# Mutational analysis of an antibody Fv designed against TusB

The target is TusB, a subunit of a sulfurtransferase complex from Microbulbifer.

Target sequence: MTLHIVSKSPYTSSALKECLGAFAQDDSLLLIEDGVYALRHEALETVPSTQIFCLEEDVAARGQQKLAANMDRVEMIDDARWVQLCTQHQPIVSWFR

Starting Fv: VH: QVQLQESGPGLVKPSETLSLTCTVSGFDVDDDSTHWVRQAPGKGLEWLGVISHSGTAKYNTPFTSRLTISVDTSKNQFSLKLSSVTAADTAVYYCARKDNSALEHWGQGTLVTVSS VL: EIVLTQSPDFQSVTPKEKVTITCRASQSARDYLHWYQQKPDQSPKLLIKHGELLASGIPSRFSGSGSGTDFTLTINSLEAEDAATYYCQQSPGKPMTFGQGTKLEIK

Predicted structure:
Amino acid sequence: MTLHIVSKSPYTSSALKECLGAFAQDDSLLLIEDGVYALRHEALETVPSTQIFCLEEDVAARGQQKLAANMDRVEMIDDARWVQLCTQHQPIVSWFR
Amino acid sequence: QVQLQESGPGLVKPSETLSLTCTVSGFDVDDDSTHWVRQAPGKGLEWLGVISHSGTAKYNTPFTSRLTISVDTSKNQFSLKLSSVTAADTAVYYCARKDNSALEHWGQGTLVTVSS
Amino acid sequence: EIVLTQSPDFQSVTPKEKVTITCRASQSARDYLHWYQQKPDQSPKLLIKHGELLASGIPSRFSGSGSGTDFTLTINSLEAEDAATYYCQQSPGKPMTFGQGTKLEIK
């Protein structure tokens, strides 16, 4: 099971689109930095994962906390939870283009 | 600082409706979801349901016909109504806020006794 | 529904001893298993989230392990203040469920 980390906005980068091209059914998606703007993007509805993660500091800094809190598929995480997720997945792939 | 406080009548007659409120501070009721949990005297914890920011509620299966959970954003309050109560509904009722899938913040609880 | 079964139901323990409490899920909870402490006449207090992560302000003598169906809460060197009832809880199931509880008393 792969952990996909997306750090770029779907409005300015193809990172999420490229990530979804490689995304398997049991993979997980973590949104960090500007990647959290994916929460507003319709492409998120095509993500097959039942759980989408976002870094709470990045969500709060970009005004997305209320949106994230109201999405059942979305879990806001801290650094400790991020480390734990990394121990549960192999490989870990970063999408930053 | 997040705080939750339950309030309501301590005594309710059988067949009537139990009505409780949860007053919150340190966050807006429309920023997160609130859960209701109860505990009968000497018994374990029982999850009742949740309400999201949007006002969408989900209930534990045994309660779907009797339980209503609602939110009033103008008062920063969540409400619980349980209809047709019996002695089996005697419990301490808690409201709680989820953080990262766990129930991190709990109210102090309020005892409701169902008796004639 | 995911049923959580704790063991033991009750244990009388001596201070400074190591205490182990188990929680077994009827189907996988993945890592969405949390532990709570409840002292008499108090609300539950979150101890461990996601099987192993200490909640804020919780002493390091508490630790958690496990994933899937078998989870363990450990208290390394019990203190008198740890006398309480402990509950496991899962969040990925529909509905959320709690274990039946484990009561620890001080000898």

The site spans helices, strands and loops and is largely polar. Its charged residues include Glu56, Lys66, Glu75, Asp78 and Arg81, alongside the amides Gln65, Asn70, Gln84 and Gln88 and the nonpolar Met76 and Ile77.

All structures and outcomes here are computed predictions, not experimental measurements. Binder residues are labelled VH or VL and numbered sequentially along each chain; unlabelled residues belong to TusB. Each round is compared with the current lead, initially the starting Fv.

## Round 1. VH S52R and VL Y32N

VH Ser52 has no stable target contact, whereas VL Tyr32 hydrogen-bonds to Glu75 and Arg81. The double mutant ranks about the same and is not adopted. VH Arg52 lies against Asn70 and forms a salt bridge with Asp72, while VL Asn32 only grazes Gln51, Glu75 and Arg81. A gain on one chain may offset a loss on the other.

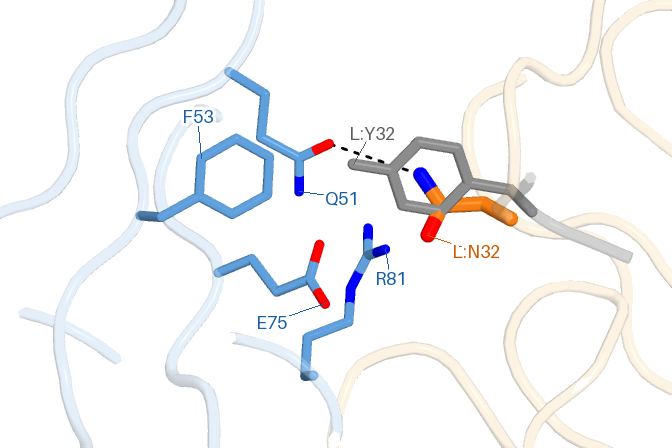
VL Y32N, with the old side chain in gray, the new one in orange, and TusB Gln51, Phe53, Glu75 and Arg81 in blue. These views use one predicted model apiece and draw its polar contacts as dashes; the text counts only contacts that most of the models share.

## Round 2. VH D31V and VL H50S

VH Asp31 forms a salt bridge with Lys66. VL His50 hydrogen-bonds to Glu75, rests against Arg81 and makes a backbone hydrogen bond to Gln84. The calculation disfavors the pair. The variant cannot be placed reliably; serine may be too small to cover Arg81, but the two effects are not separated.

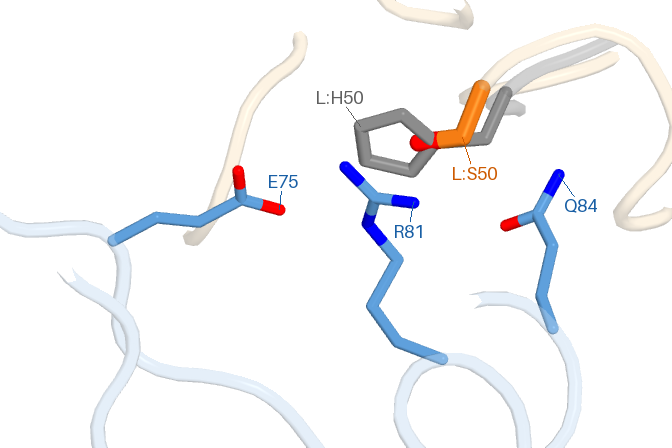
VL H50S with TusB Glu75, Arg81 and Gln84.

## Round 3. VH H53S and VH K58R

VH His53 sits against Asn70, and VH Lys58 is in marginal contact with Asp72. This variant ranks worse. Its binding geometry is uncertain, so lost packing at Asn70 is only a possible cause.

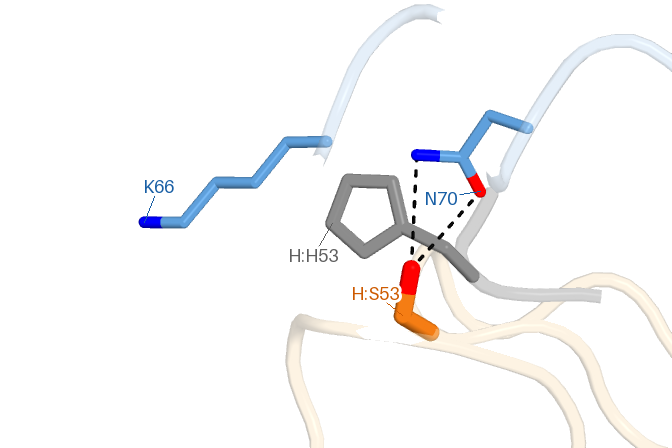
VH H53S with TusB Lys66 and Asn70.

## Round 4. VH N100L

VH Asn100, in CDR-H3, lightly contacts Glu56, Met76 and Ile77. Leucine is disfavored, and the starting Fv remains the current lead. No dependable pose emerges to show why the amide is preferred in this background.

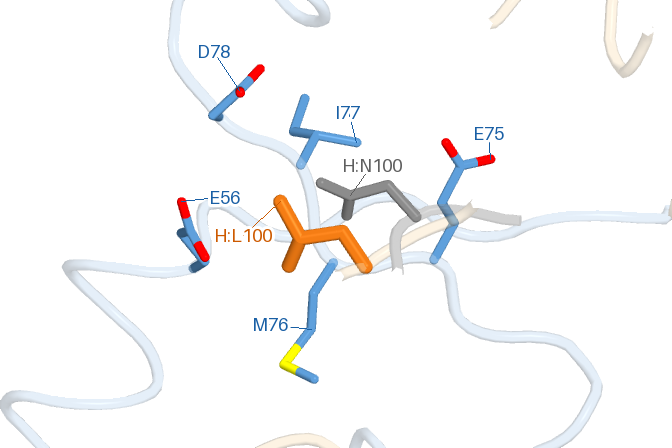
VH N100L with TusB Glu56 and Glu75 through Asp78.

## Round 5. VH S52N and VL G51A

Neither VH Ser52 nor VL Gly51 contacts TusB consistently. The pair ranks better, and both mutations are carried forward. VH Asn52 just reaches Asn70, and VL Ala51 makes no stable contact. Elsewhere, VL Tyr32 gains packing against Glu75 and VL Glu52 loses packing against Gln84. These small shifts do not clearly explain the gain, although alanine, being less flexible than glycine, might steady CDR-L2.

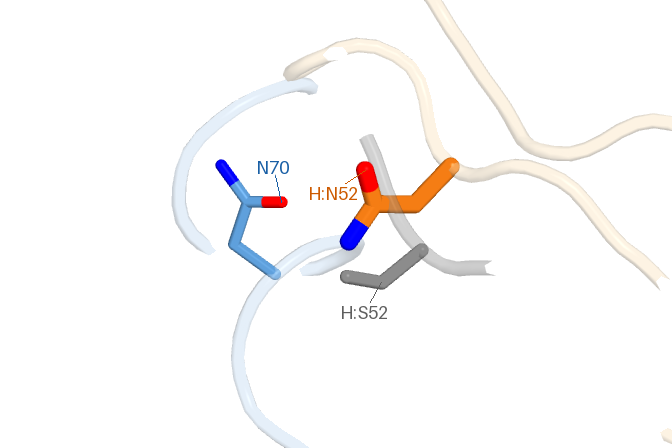
VH S52N with TusB Asn70.

## Round 6. VL H50E and VL K94N

VL His50 lies against Arg81 and keeps its backbone hydrogen bond to Gln84; VL Lys94 has no persistent contact. The result ranks far worse than the current lead. The complex is not modelled with confidence. Both mutations make VL more negative, and a carboxylate at VL position 50 could be repelled by nearby Glu75.

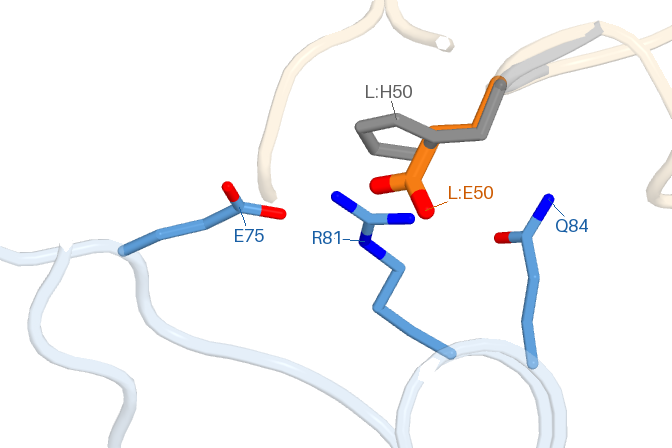
VL H50E superposed on the earlier design's pose, with TusB Glu75, Arg81 and Gln84.

## Round 7. VL D31T and VL K49Y

VL Asp31 forms a salt bridge with Arg81 and hydrogen-bonds to Gln88, while the framework residue VL Lys49 pairs with Asp78. The calculation strongly disfavors replacing them. No reliable structure results, but neutral side chains cannot preserve either ion pair, which plausibly accounts for the drop.

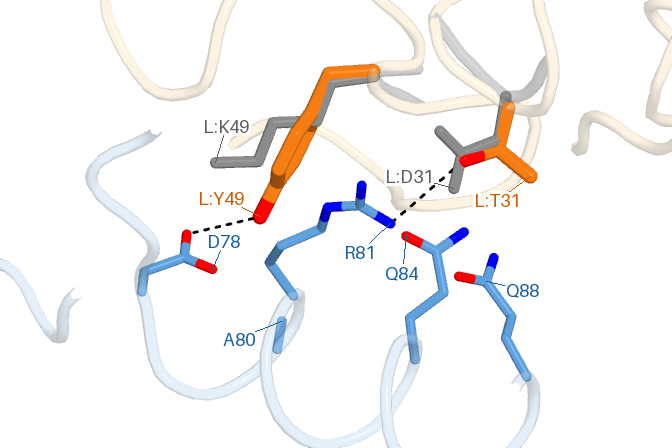
VL D31T and VL K49Y with TusB Asp78, Ala80, Arg81, Gln84 and Gln88.

## Round 8. VH H53Q and VL Y32E

In the current lead, VH His53 only brushes Asn70, whereas VL Tyr32 rests on Glu75 and hydrogen-bonds to both it and Arg81. This combination ranks far worse. Its placement is unresolved. A likely liability is the exchange of an aromatic hydrogen-bond donor for a negative charge beside Glu75, though the VH mutation may contribute.

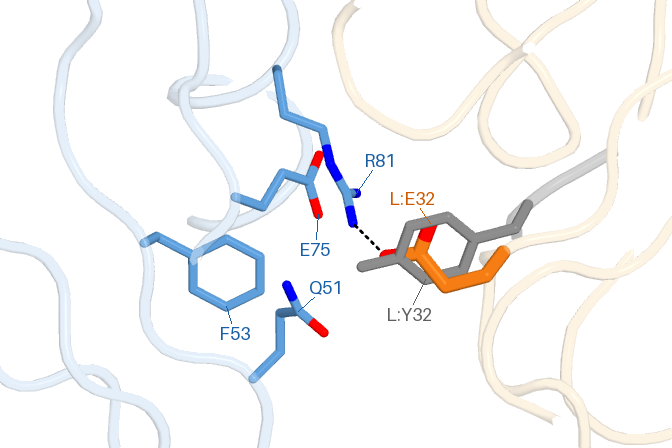
VL Y32E with TusB Gln51, Phe53, Glu75 and Arg81.

## Round 9. VH K58R and VL L53I

VH Lys58 now forms a salt bridge with Asp72, and VL Leu53 nestles against Ala80, Arg81 and Gln84. The pair is strongly disfavored. Both substitutions are conservative, yet the model finds no trustworthy arrangement. Beta-branched isoleucine may fit the helix surface poorly, but VH K58R also appears in the disfavored variant of round 3, so either could be responsible.

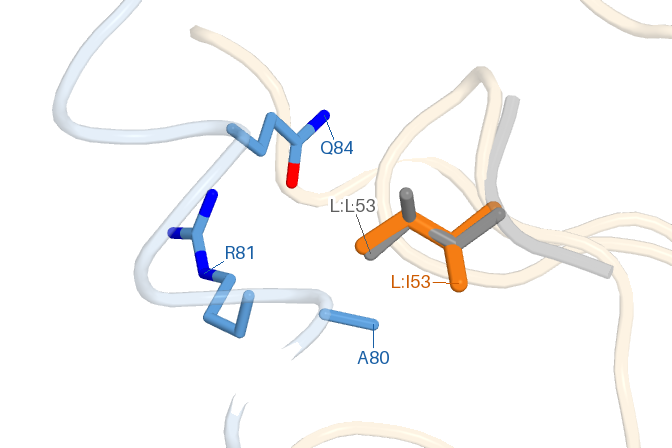
VL L53I with TusB Ala80, Arg81 and Gln84.

## Round 10. VL E52R

VL Glu52 hydrogen-bonds to Gln84. With arginine in its place, the design ranks worse. VL Arg52 makes only glancing contact with Gln84, suggesting that this amide is better served by a shorter side chain that accepts a hydrogen bond.

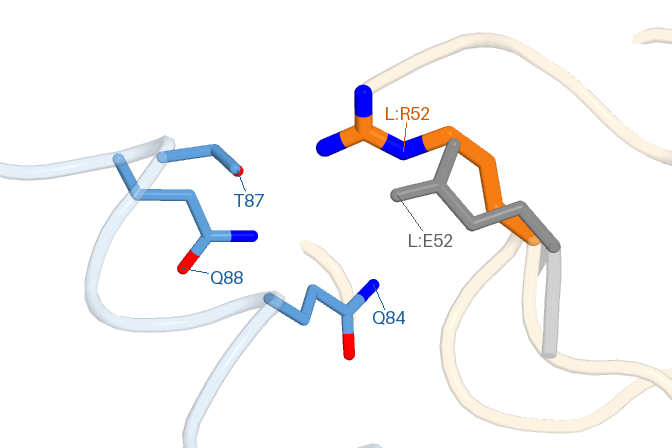
VL E52R with TusB Gln84, Thr87 and Gln88.

## Round 11. VH N52L and VL Y32H

VH Asn52 skims Asn70, and VL Tyr32 engages Glu75 and Arg81. The ranking is essentially unchanged, so the current lead stands. VH Leu52 lightly contacts Asn70 and Asp72, while VL His32 lies against Thr50 and hydrogen-bonds to its backbone.

Elsewhere, VL Arg30 gains a hydrogen bond to Ser28 and packing with Gln51, and VL Asp31 gains packing with Gln88. The salt bridge from VL Lys49 to Asp78 disappears, as does a like-charge approach between VH Asp99 and Glu56. Gains and losses appear to cancel.

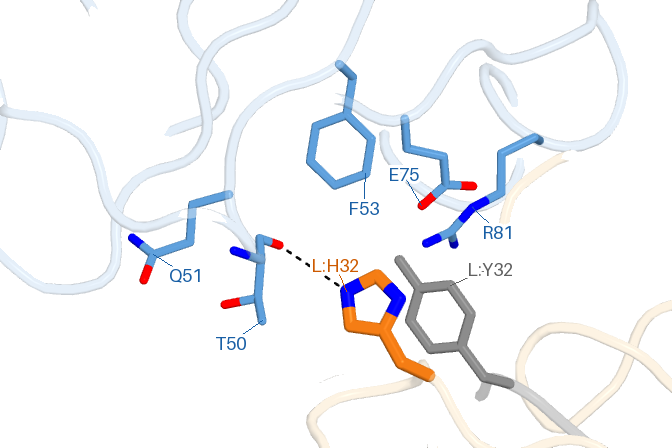
VL Y32H with TusB Thr50, Gln51, Phe53, Glu75 and Arg81.

## Round 12. VL Y32T

VL Tyr32, which hydrogen-bonds to Glu75 and Arg81, is here mutated alone. Threonine is disfavored by the calculation. VL Thr32 holds no stable contact, probably because its hydroxyl lies too close to the backbone to reach the partners of tyrosine.

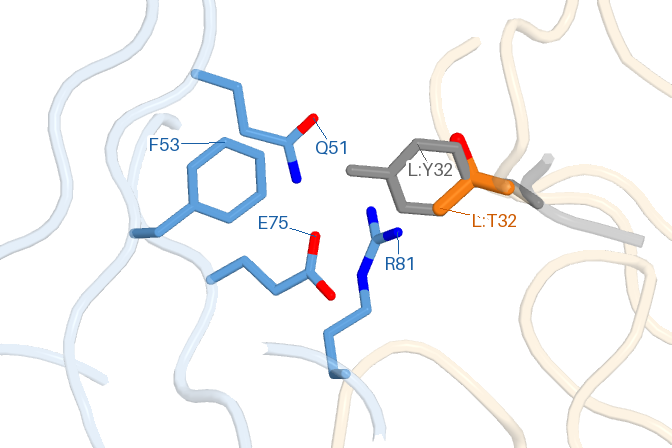
VL Y32T with TusB Gln51, Phe53, Glu75 and Arg81.

## Round 13. VH D99H

VH Asp99, in CDR-H3, places its carboxylate near that of Glu56. The histidine variant ranks better and becomes the current lead. VH His99 hydrogen-bonds to Glu56, so the gain likely comes from replacing a repulsion with a complementary polar contact.

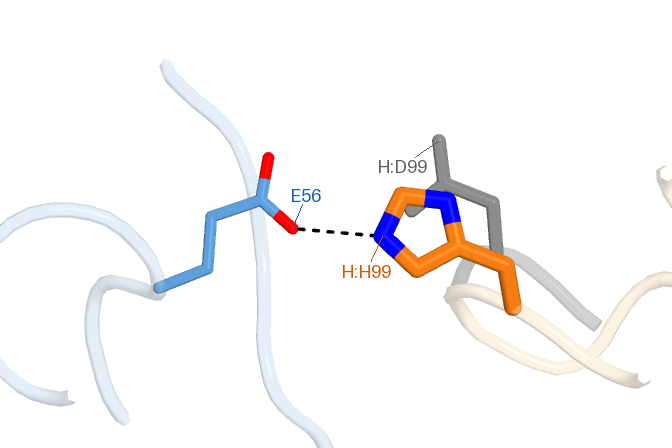
VH D99H with TusB Glu56.

## Round 14. VH H99N and VL Y32N

VH His99 hydrogen-bonds to Glu56, and VL Tyr32 to Glu75 and Arg81. Asparagine at both positions ranks worse. VH Asn99 has no lasting contact, and VL Asn32 scarcely reaches Glu75 and Arg81. Asparagine can donate hydrogen bonds, but it seems too short for these partners.

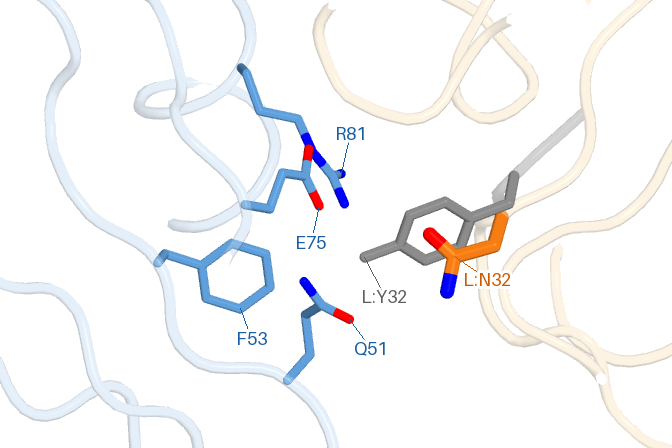
VL Y32N with TusB Gln51, Phe53, Glu75 and Arg81.

## Round 15. VH D30E and VL H50Y

VH Asp30 lies against Lys66 in a salt bridge, and VL His50 contacts Glu75, Arg81 and Gln84. The calculation shows no clear preference, and neither mutation is kept. VH Glu30 retains only slight contact with Lys66. VL Tyr50 preserves the interactions of histidine and adds packing against Glu75, while VH Asn100 gains hydrogen bonds to Glu56 and the Met76 backbone. These additions may compensate for the lost salt bridge.

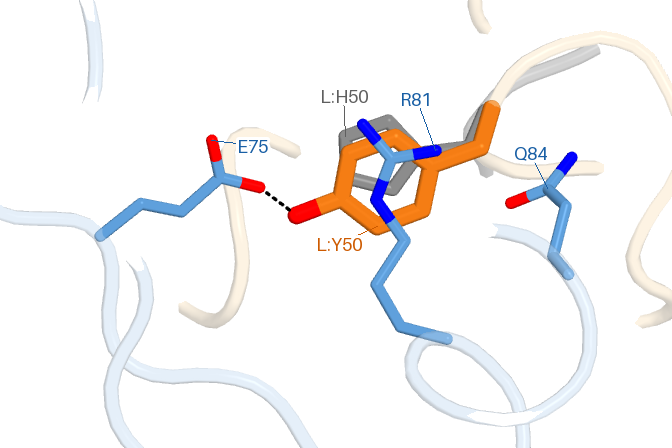
VL H50Y with TusB Glu75, Arg81 and Gln84.

## Round 16. VH D31I and VH S33Q

VH Asp31 by now only grazes Gln65, Lys66 and Ala69, and VH Ser33 has no consistent contact. The variant ranks far better, and both mutations enter the current lead. VH Ile31 packs against Gln65, VH Gln33 makes no stable contact, and VH Asn100 gains hydrogen bonds to Glu56 and the Met76 backbone.

Replacing a loosely engaged charge with nonpolar packing may help, and VH Gln33 could influence loop conformation, but neither mutation is tested alone. The same VH Asn100 bonds appear without a net gain in round 15, so they may not be the whole explanation.

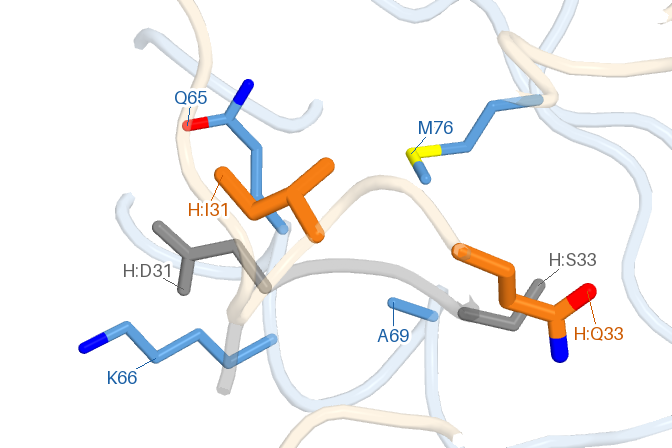
VH D31I and VH S33Q with TusB Gln65, Lys66, Ala69 and Met76.

## Round 17. VH H53S and VH N100L

VH His53 hydrogen-bonds to Asn70. VH Asn100 rests against Met76 and hydrogen-bonds to its backbone and to Glu56. The pair ranks about level with the current lead and is not retained. VH Ser53 has no stable contact, but VH Leu100 lies across Glu56, Met76, Ile77 and Asp78, where packing may substitute for the lost hydrogen bonds. The contrast with round 4 suggests that tolerance of this leucine depends on the surrounding sequence.

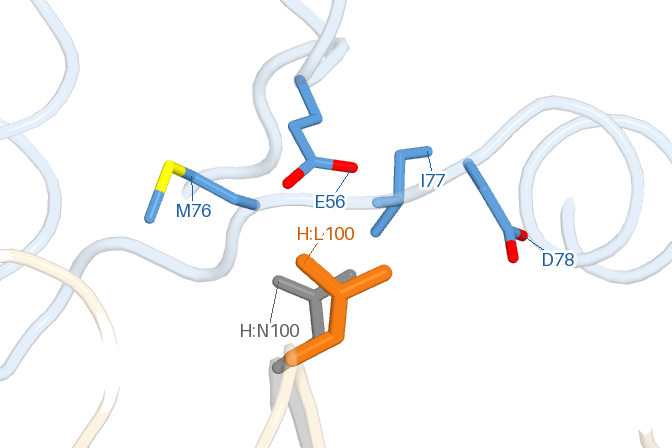
VH N100L with TusB Glu56, Met76, Ile77 and Asp78.

## Round 18. VL E52R

In the current lead, VL Glu52 both hydrogen-bonds to Gln84 and packs against it. Arginine is disfavored, as in round 10. VL Arg52 again makes little contact with Gln84, supporting the inference that glutamate fits this position better in either background.

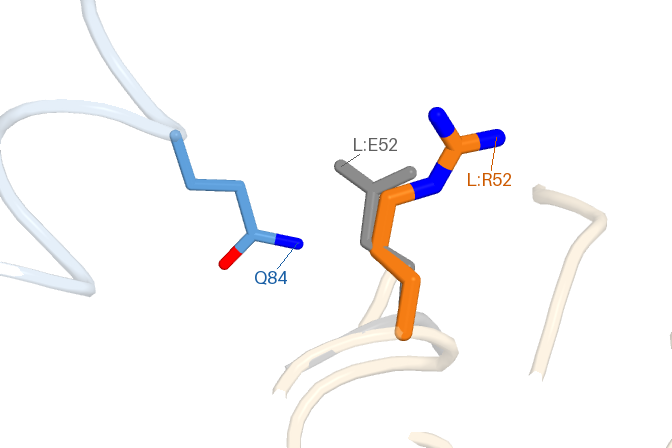
VL E52R with TusB Gln84.

## Final design and preferences of the site

The best design is that of round 16, carrying VH D31I, S33Q, S52N and D99H together with VL G51A. It ranks far better than the starting Fv, and its interface is predicted with confidence.

Final Fv: VH: QVQLQESGPGLVKPSETLSLTCTVSGFDVDIDQTHWVRQAPGKGLEWLGVINHSGTAKYNTPFTSRLTISVDTSKNQFSLKLSSVTAADTAVYYCARKHNSALEHWGQGTLVTVSS VL: EIVLTQSPDFQSVTPKEKVTITCRASQSARDYLHWYQQKPDQSPKLLIKHAELLASGIPSRFSGSGSGTDFTLTINSLEAEDAATYYCQQSPGKPMTFGQGTKLEIK

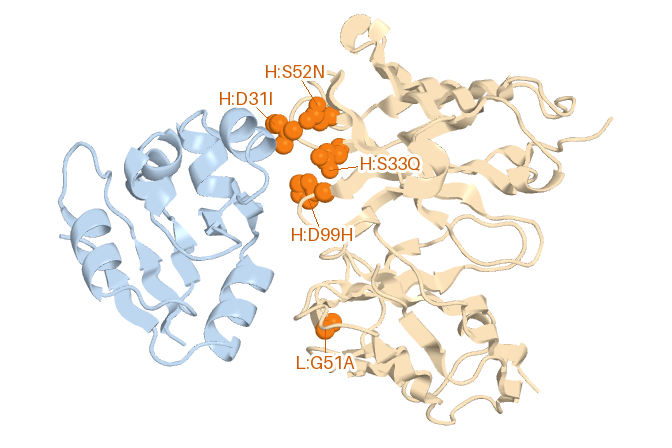
The whole final complex, with TusB in pale blue, the Fv in pale orange and the side chains that differ from the start as orange spheres.

On VL, the predictions favor preserving the network around Glu75, Arg81 and Gln84. Single mutations support a long, aromatic hydrogen-bonding residue such as VL Tyr32 and an acceptor such as VL Glu52, although some replacements of the tyrosine break even when paired with a change at VH position 52. Paired mutations suggest, less directly, keeping VL Asp31 opposite Arg81, VL Lys49 opposite Asp78, histidine or tyrosine at VL position 50, and VL Leu53 against the helix.

On VH, the clearest preference is for a donor that reaches Glu56, as VH His99 does. The calculation also favors VH Ile31 against Gln65, in combination with VH Gln33. VH Asp30 pairs with Lys66, VH His53 bonds to Asn70, and VH Asn100 links Glu56 and Met76, though these contacts appear exchangeable for others.

The predictions argue against acidic side chains beside Glu56 and probably Glu75, arginine at VL position 52, and shortening a hydrogen-bonding residue without a compensating contact elsewhere.